Client: My target is a DUF3783 domain-containing protein from Thermococcus, possibly just one domain of it. The site is a stretch of helices and loops, and the binder is an antibody Fv.

Target: MPKVLAIGFSREELDLLRKTLEVPVECVSRDCLQMPVSEVFESAKGDECPWHERKFVLMADVDGRAIREIIGKVKKLGLGRVIFAAPTEVSMKWTLDELLKELVEEDDYFRALSWAKKNVKKGPFLDFKP

Starting design: VH: QVQLVQSGAEVKKPGSSVKVSCKASGGSGYNYYVSWVRQAPGQGLEWMGRIDPHFGTTNYAQKFQGRVTITADKSTSTAYMELSSLRSEDTAVYYCARTKVHLLMGKDLYVMEVWGQGTAVTVSS VL: DIQMTQSPSSLSASVGDRVTITCRASQSVGLFLSWYQQKPGKAPKLLIYAAARLQSGVPSRFSGSGSGTDFTLTITSLQPEDFATYYCQQSHELPYTFGQGTKVEIK

Predicted starting complex, target first:
């Protein structure tokens, strides 16, 4: 059953996500950090989840078309930078804390690459590559 | 810090089996596996397989399928690799490695970040 | 199986030199490429994962680049402790495979 978990959003932002997306959207409590991701998807309910400084949209039981639709719709809402993920069979078994840490690490890596591309001058001193 | 300590060197006859242990001290999490890699004398590295020690899920290189068994005992933080029907070509140093699973572009990236000291296995008549 | 081919098989260089080692995959491995250092009689040590991410505790003189089929490990100022054999390894599909190794000798 398709479902979205939201973390790092205010009540107003959550209401906007729920209005915009055609799948159930639930906020995740900080208390779920030590739960397996699969269990969080099964049991999460909530009205606000602003406790994380980064914004996450986690997706389960969605195909590639639905994933692209969700990403597109969320980006049009103008909520700033949002980390999107569809956990794998492997990462569904991790704790939520482990998943969020890996997503932040990946996002930080690509942010650094994007900064390097924008700020690279032709010269001998700065050369950042993936 | 995480350390992996392997069992000692072994000398085996062709046709027998060897079981190498790999005990971890420190560090755990659901995003860690144990991998096994071997290195024949003067040769490169060859990946053999891995185990998720929490759920027992294994993956083996096809070359070793049917001869290799990787197991884990969570209560002792120890993984085992058993190789059967030994041949002289199985003479190698066998390494275990603590493997972290990262996310990369929606896929699982397995990285062998900490290695045991190696176990020399000699197969000779 | 994805074959990983390293070049050169060996090289000699002086302390302070810039050293470049290449690794080519027989098919695309995306960014799923790691580099390992191995000194004689020792276990391999992870240097770089995800093509370009430096492992914690590894000196910044090591860097990786590339994607798809062509990858490079660079040492910008070779030190005496960098005498070792270097291996690339793909983790895009099973079985994971290593390059044949590149031996770096200090002149």
């Amino acid at each position: 059953m398709p479902k979205v978990l939201a973390i790092g959003f205010s009540r107003e932002e959550l209401d906007l996500l729920r209005k915009t997306l055609e799948v159930p959207v639930e906020c995740v409590s900080r208390d779920c950090l030590q739960m397996p991701v699969s269990e969080v998807f099964e049991s999460a309910k909530g009205d606000e989840c602003p406790w994380h400084e980064r914004k996450f949209v986690l997706m389960a039981d969605v195909d590639g078309r639905a994933i692209r639709e969700i990403i597109g719709k969320v980006k049009k809402l103008g909520l700033g930078r949002v980390i999107f993920a569809a956990p794998t069979e492997v990462s569904m078994k991790w704790t939520l804390d482990e998943l969020l840490k890996e997503l932040v690490e990946e996002d930080d890596y690509f942010r650094a690459l994007s900064w390097a591309k924008k700020n690279v001058k032709k010269g001998p001193f700065l050369d950042f590559k993936p | 810090q995480v350390q992996l300590v392997q069992s000692g060197a072994e000398v085996k006859k062709p046709g027998s089996s060897v079981k190498v242990s790999c005990k971890a001290s420190g560090g755990s999490g659901y995003n860690y596996y144990v991998s096994w890699v071997r290195q024949a004398p003067g040769q490169g590295l060859e990946w053999m397989g891995r185990i998720d020690p929490h759920f027992g899920t294994t993956n083996y290189a096809q070359k070793f399928q049917g001869r290799v068994t990787i197991t884990a005992d969570k209560s002792t933080s120890t993984a085992y690799m058993e190789l059967s029907s030994l041949r002289s070509e199985d003479t190698a140093v066998y390494y275990c490695a603590r493997t972290k699973v990262h996310l990369l572009m929606g896929k699982d990236l397995y990285v062998m970040e900490v290695w045991g000291q190696g176990t020399a296995v000699t197969v000779s008549s | 199986d994805i074959q990983m081919t390293q070049s050169p098989s060996s090289l000699s260089a002086s302390v302070g030199d810039r050293v470049t080692i290449t690794c080519r995959a027989s098919q695309s491995v995306g960014l799923f490429l790691s580099w390992y250092q191995q000194k004689p009689g020792k276990a391999p040590k992870l240097l770089i994962y995800a093509a370009a991410r430096l492992q914690s505790g590894v000196p910044s003189r090591f860097s990786g680049s590339g994607s798809g089929t062509d990858f490079t490990l660079t040492i910008t100022s070779l030190q005496p402790e960098d005498f070792a054999t270097y291996y690339c390894q793909q983790s895009h599909e099973l079985p994971y495979t290593f390059g044949q190794g590149t031996k770096v000798e200090i002149k």

Consultant: All structures and binding outcomes here are computed predictions, not measurements. Numbering runs sequentially along each chain. Binder residues carry VH or VL, and all others are the target's.

Client: Does tyrosine in place of VL Arg53, in CDR-L2, leave binding intact?

Consultant: No, predicted binding is severely impaired. Arginine rests against Tyr109. Tyrosine keeps that contact and adds Glu105, while VH Met105 reaches Phe110 and the VL Ala50 backbone hydrogen-bonds to Tyr109. These gains don't explain the drop, but losing a positive charge near glutamates might.

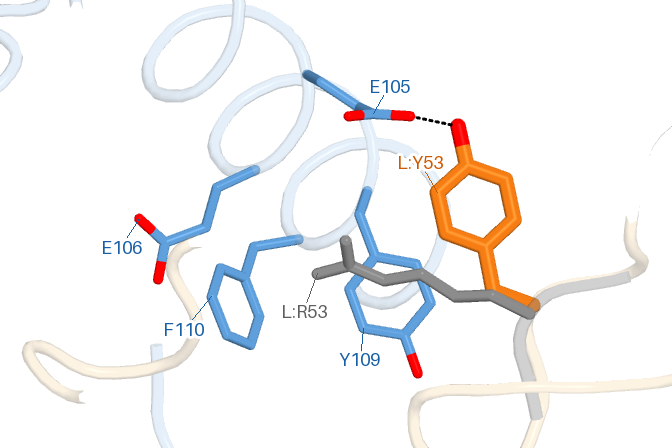
Tyrosine in place of VL Arg53 near Glu105 and Tyr109, with the old side chain gray, the new one orange and target residues blue. Throughout, dashed lines are the polar contacts of just the one model drawn; the text counts only contacts that most of the models share.

Client: Do glutamates in place of VH Tyr33 and VH Lys100 improve binding, or are they a liability?

Consultant: They're a major predicted liability, with no reliable pose. VH Tyr33 only grazes Val90, but VH Lys100 forms a salt bridge with Glu102. An acid there would plausibly repel that partner, though the two effects can't be separated.

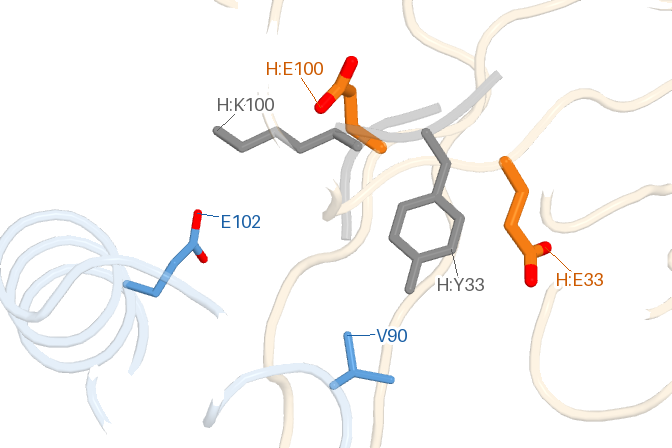
Glutamates in place of VH Tyr33 and VH Lys100, with Val90 and Glu102.

Client: Verdict on leucine in place of VH Met105, in CDR-H3?

Consultant: Beneficial, as predicted, and it becomes the best design so far. The backbone hydrogen bond to Glu106 stays, and leucine also settles against Phe110. Its branched, less flexible side chain probably fits that ring better.

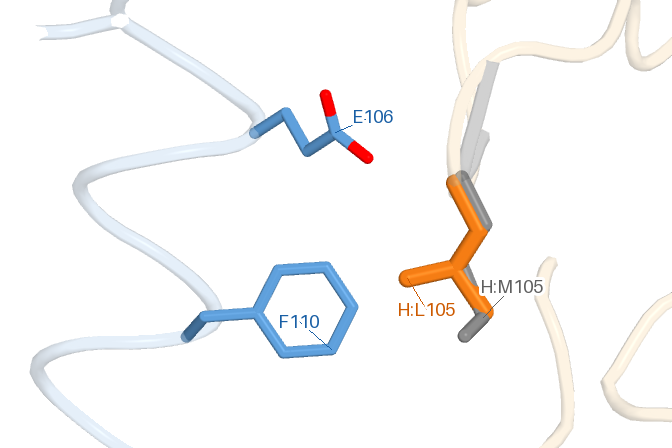
Leucine in place of VH Met105, with Glu106 and Phe110.

Client: Do phenylalanine in place of VL Tyr49 and tryptophan in place of VL Arg53 compromise binding relative to that design?

Consultant: Yes, badly, in the prediction, and no dependable pose emerges. The framework residue VL Tyr49 hydrogen-bonds to Glu105 in the starting design but has no stable contact by now. VL Arg53, against Tyr109, again gives way to an uncharged ring, which makes it the likelier cause.

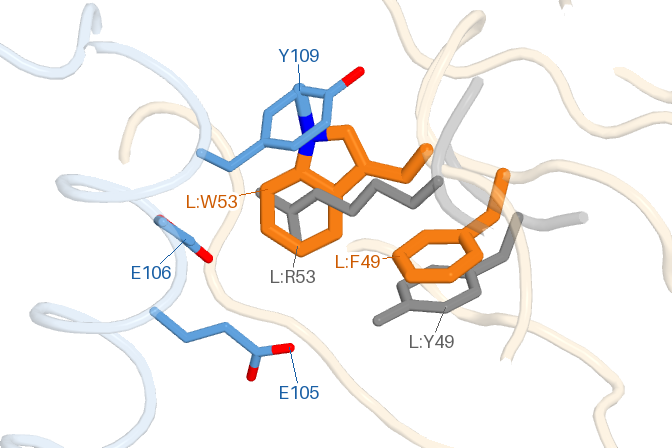
Phenylalanine in place of VL Tyr49 and tryptophan in place of VL Arg53, with Glu105, Glu106 and Tyr109.

Client: Would aspartate in place of VH Phe55, with proline in place of VL Tyr49, hurt the binder's grip?

Consultant: Yes, binding is expected to weaken greatly, and the pose is uncertain. VH Phe55 in CDR-H2 lies against Lys93, a nonpolar contact aspartate can't mimic. Proline could also distort the framework, so either may be responsible.

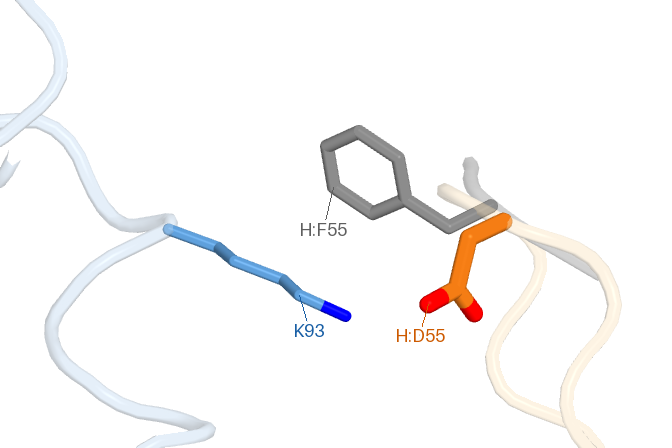
Aspartate in place of VH Phe55 near Lys93, with the variant overlaid on the earlier design's pose.

Client: Do tryptophan in place of VH Tyr33 and arginine in place of VH His102 leave binding intact?

Consultant: Yes, and they improve predicted binding, making this the best design so far. The larger tryptophan packs against Val90, which tyrosine only brushes. Histidine's hydrogen bond to Glu102 becomes arginine's salt bridges to Glu102 and Glu105. Both look helpful, but the credit belongs to the pair.

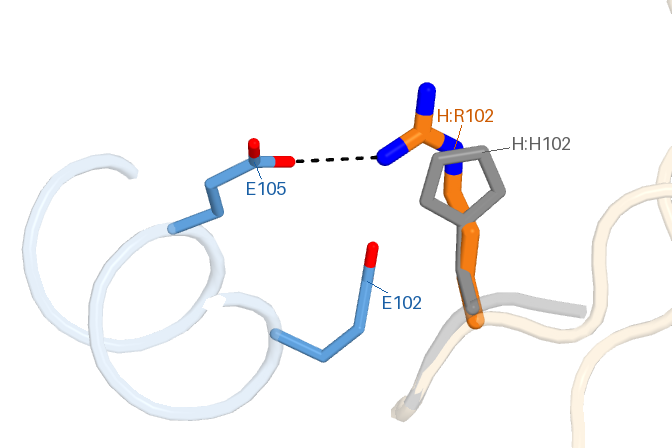
Arginine in place of VH His102, with Glu102 and Glu105.

Client: Are leucine in place of VH Gly29 and arginine in place of VL Ala52 an improvement or a liability?

Consultant: A serious liability, by the prediction. Leucine loses glycine's faint contact with Glu98, and arginine merely skims Tyr109, as alanine does, plus Leu113. The binder shifts. VH Val101 gains Val90, but VH Tyr30 and VH Asn31 leave Trp94, and VH Tyr30 loses its backbone hydrogen bond to Glu98. CDR-H1 may need glycine's flexibility.

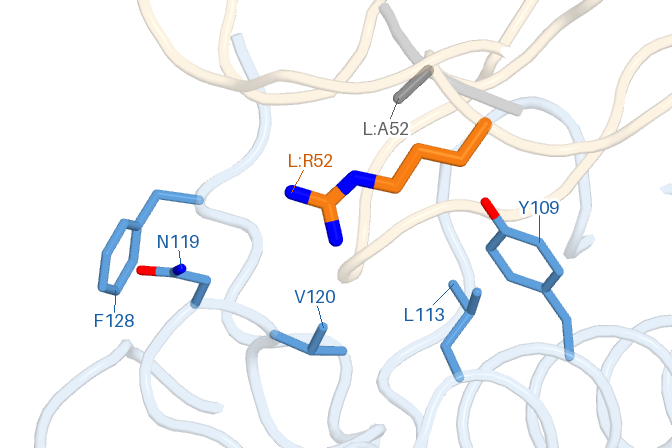
Arginine in place of VL Ala52, with Tyr109, Leu113 and Phe128.

Client: Verdict on valine in place of VH Gly106?

Consultant: Strongly detrimental to modelled binding. Glycine lies lightly against Thr88, and valine adds only glancing contacts with Ile67 and Ala86. The pose moves, breaking both VH Arg102 salt bridges and the VH Tyr30 bond to Glu98. New links from VH Asn31 to Glu102 and VH Lys100 to Glu105 don't compensate. A branched residue probably disturbs the shape of CDR-H3.

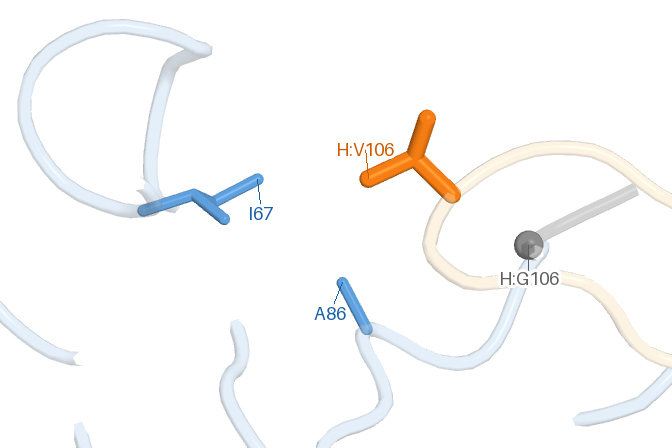
Valine in place of VH Gly106, with Ile67 and Ala86.

Client: Do isoleucine in place of VH Val101 and tyrosine in place of VH Leu104 compromise binding against the best design so far?

Consultant: Yes, predicted binding is weaker. Isoleucine keeps valine's contact with Trp94 and adds Val90, while tyrosine meets Phe110 as leucine does. However, VH Trp33 loses Val90, so the extra bulk may simply displace a neighbor.

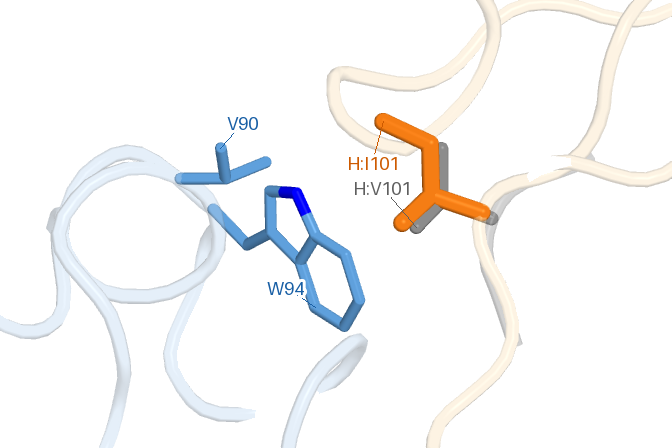
Isoleucine in place of VH Val101, with Val90 and Trp94.

Client: Would phenylalanine in place of VH Lys107 hurt the grip?

Consultant: Yes, the prediction is much weaker, with no trustworthy pose. The lysine has no lasting target contact, so contacts don't explain this. Its charge may suit the acidic site, or it may support CDR-H3.

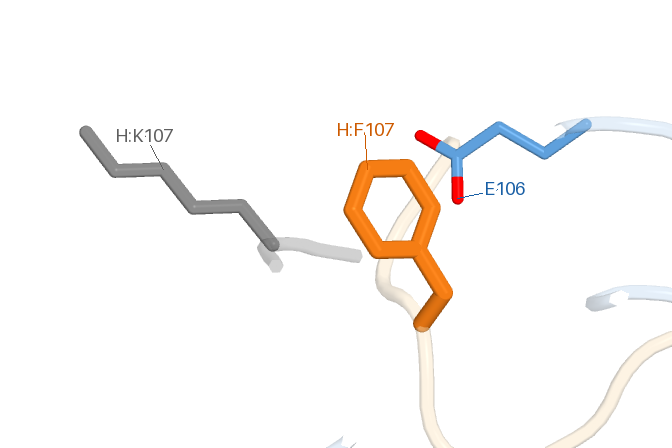
Phenylalanine in place of VH Lys107 near Glu106, with the variant overlaid on the earlier design's pose.

Client: Does alanine in place of VH Thr57 leave binding intact?

Consultant: Yes, predicted binding is essentially untouched. Threonine's marginal contact with Lys93 disappears, apparently at little cost. With no gain, the threonine stays.

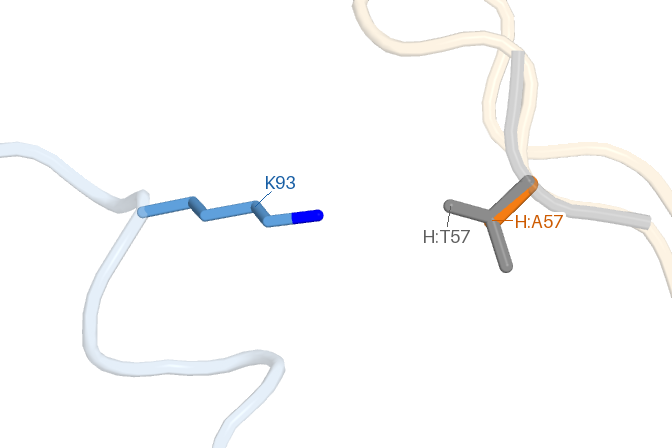
Alanine in place of VH Thr57, with Lys93.

Client: Does histidine in place of VH Arg102, with tyrosine in place of VH Leu103, help or harm?

Consultant: Neither; the pair is predicted to be neutral and isn't kept. Histidine touches and hydrogen-bonds to Glu102, replacing arginine's salt bridges. Tyrosine retains leucine's contacts with Trp94 and the target's Leu103, gives up Glu102, and reaches Ala85 and Ala86, hydrogen-bonding to the latter's backbone. Gains and losses may cancel.

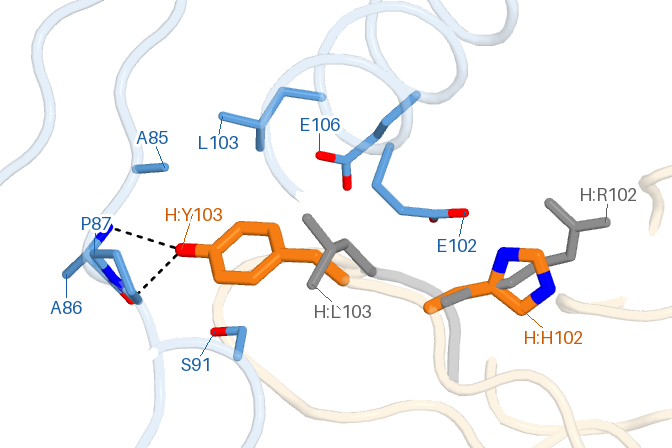
Histidine in place of VH Arg102 and tyrosine in place of VH Leu103, with Ala85, Ala86, Glu102 and the target's Leu103.

Client: Verdict on phenylalanine in place of VH Arg102?

Consultant: Highly detrimental to computed binding. The salt bridges give way to a slight touch on Glu106. As the binder shifts, VH Lys100 loses Glu102, VH Val101 loses Trp94, and VH Tyr30 trades its bond to Glu98 for simple packing. New hydrogen bonds from VH Asn31 and VH Leu103 don't rescue it. Unlike arginine or histidine, phenylalanine can't hydrogen-bond to glutamate, which probably matters here.

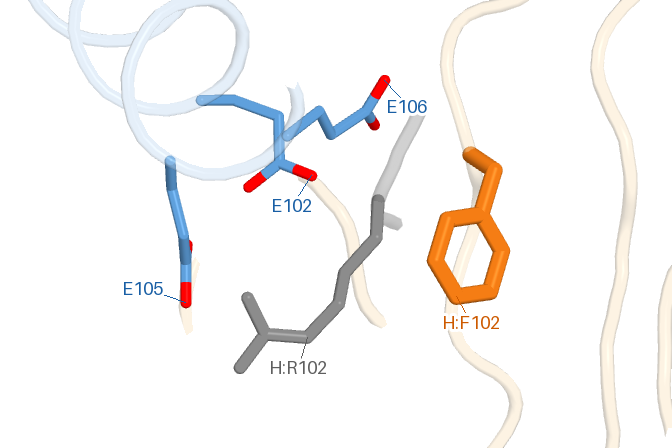
Phenylalanine in place of VH Arg102, with Glu102, Glu105 and Glu106.

Client: Do proline in place of VH Leu103 and asparagine in place of VH Asp108 compromise binding?

Consultant: Yes, heavily, according to the prediction. Proline keeps Trp94 and Glu102 but swaps the target's Leu103 for Leu99. Asparagine keeps the hydrogen bond to Thr88 but loses Val90. In the shifted pose, VH Arg102 loses its salt bridges and VH Leu104 leaves Phe110, although VH Asn31 gains Glu102 and VH Lys100 gains Glu105. Proline may bend the loop, but neither substitution is isolated.

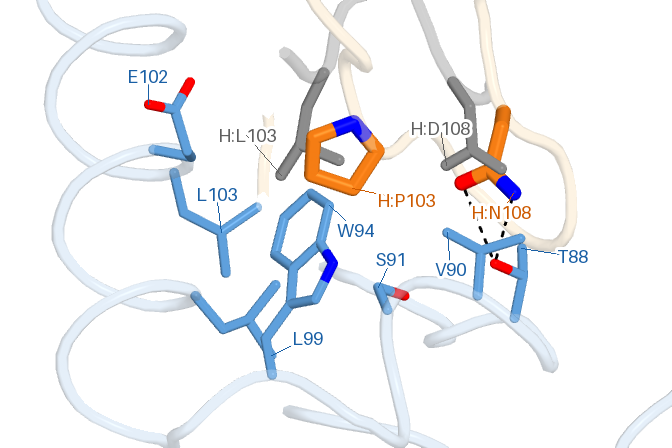
Proline in place of VH Leu103 and asparagine in place of VH Asp108, with Thr88, Val90, Trp94 and Leu99.

Client: Would arginine in place of VH Lys100 hurt the grip?

Consultant: No, predicted binding holds steady, and lysine stays. Arginine keeps the Glu102 salt bridge and adds Glu105, perhaps redundantly, since VH Arg102 already pairs with both.

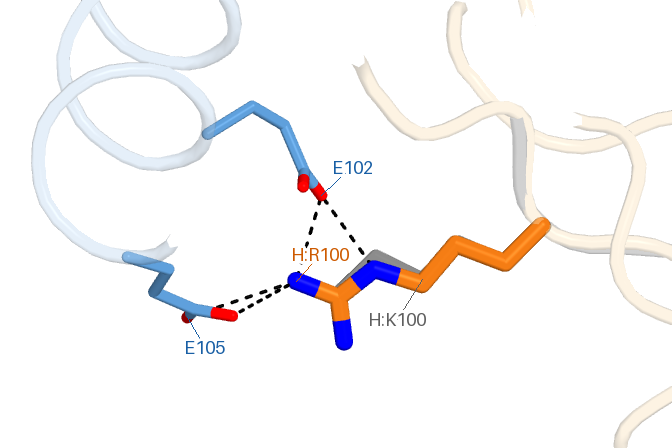
Arginine in place of VH Lys100, with Glu102 and Glu105.

Client: Do tyrosine in place of VH Gly29 and phenylalanine in place of VH Tyr30 leave binding intact?

Consultant: No, predicted binding falls sharply. The new tyrosine finds no stable partner, where glycine brushes Glu98. Phenylalanine still covers Trp94 and Thr95, but contacts Glu98 without the backbone hydrogen bond, and VH Trp33 loses Val90. Both designs replacing this glycine lose that bond, which suggests it shapes the loop, though each carries another substitution.

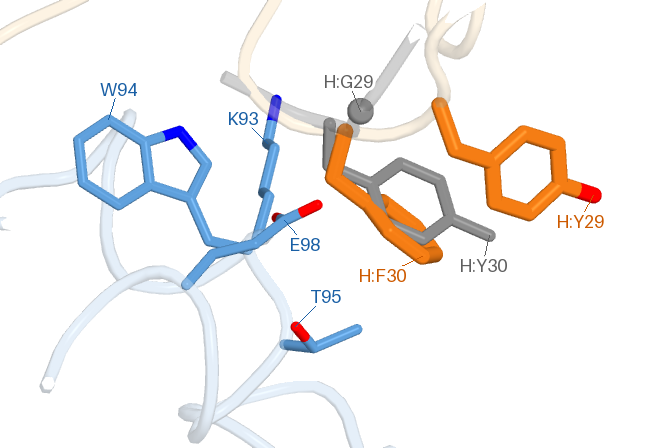
Tyrosine in place of VH Gly29 and phenylalanine in place of VH Tyr30, with Trp94, Thr95 and Glu98.

Client: Which design comes out best overall?

Consultant: The one carrying VH Trp33, VH Arg102 and VH Leu105. It is predicted to bind far better than the start, with a confidently modelled interface.

Final design: VH: QVQLVQSGAEVKKPGSSVKVSCKASGGSGYNYWVSWVRQAPGQGLEWMGRIDPHFGTTNYAQKFQGRVTITADKSTSTAYMELSSLRSEDTAVYYCARTKVRLLLGKDLYVMEVWGQGTAVTVSS VL: DIQMTQSPSSLSASVGDRVTITCRASQSVGLFLSWYQQKPGKAPKLLIYAAARLQSGVPSRFSGSGSGTDFTLTITSLQPEDFATYYCQQSHELPYTFGQGTKVEIK

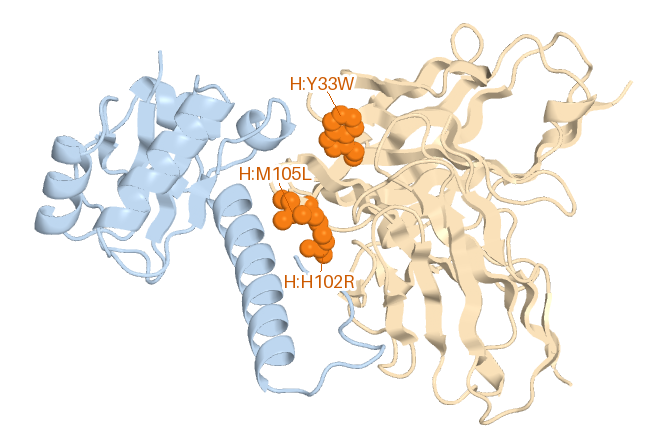
The final complex, with the target pale blue, the binder pale orange and side chains that differ from the start as orange spheres.

Client: So what does this target want from a binder?

Consultant: The predictions favor nonpolar packing around an acidic patch. VH Tyr30, VH Asn31, VH Val101 and VH Leu103 cover Trp94, while the leucines at VH 104 and VH 105 meet Phe110. The rings of VH Trp33 and VH Phe55 sit against Val90 and Lys93, and VH Asp108 hydrogen-bonds to Thr88.

Facing Glu102 and Glu105, they favor lysine or arginine at VH 100 and a hydrogen-bond donor such as arginine at VH 102. Keep VL Arg53 by Tyr109, along with VH Lys107 and the backbone bonds to Glu98 and Glu106. Avoid replacing those positive charges with acids or uncharged, greasy rings, adding bulk at VH Gly29 or VH Gly106, and introducing prolines. Extra contacts alone don't ensure better predicted binding, especially when the pose shifts.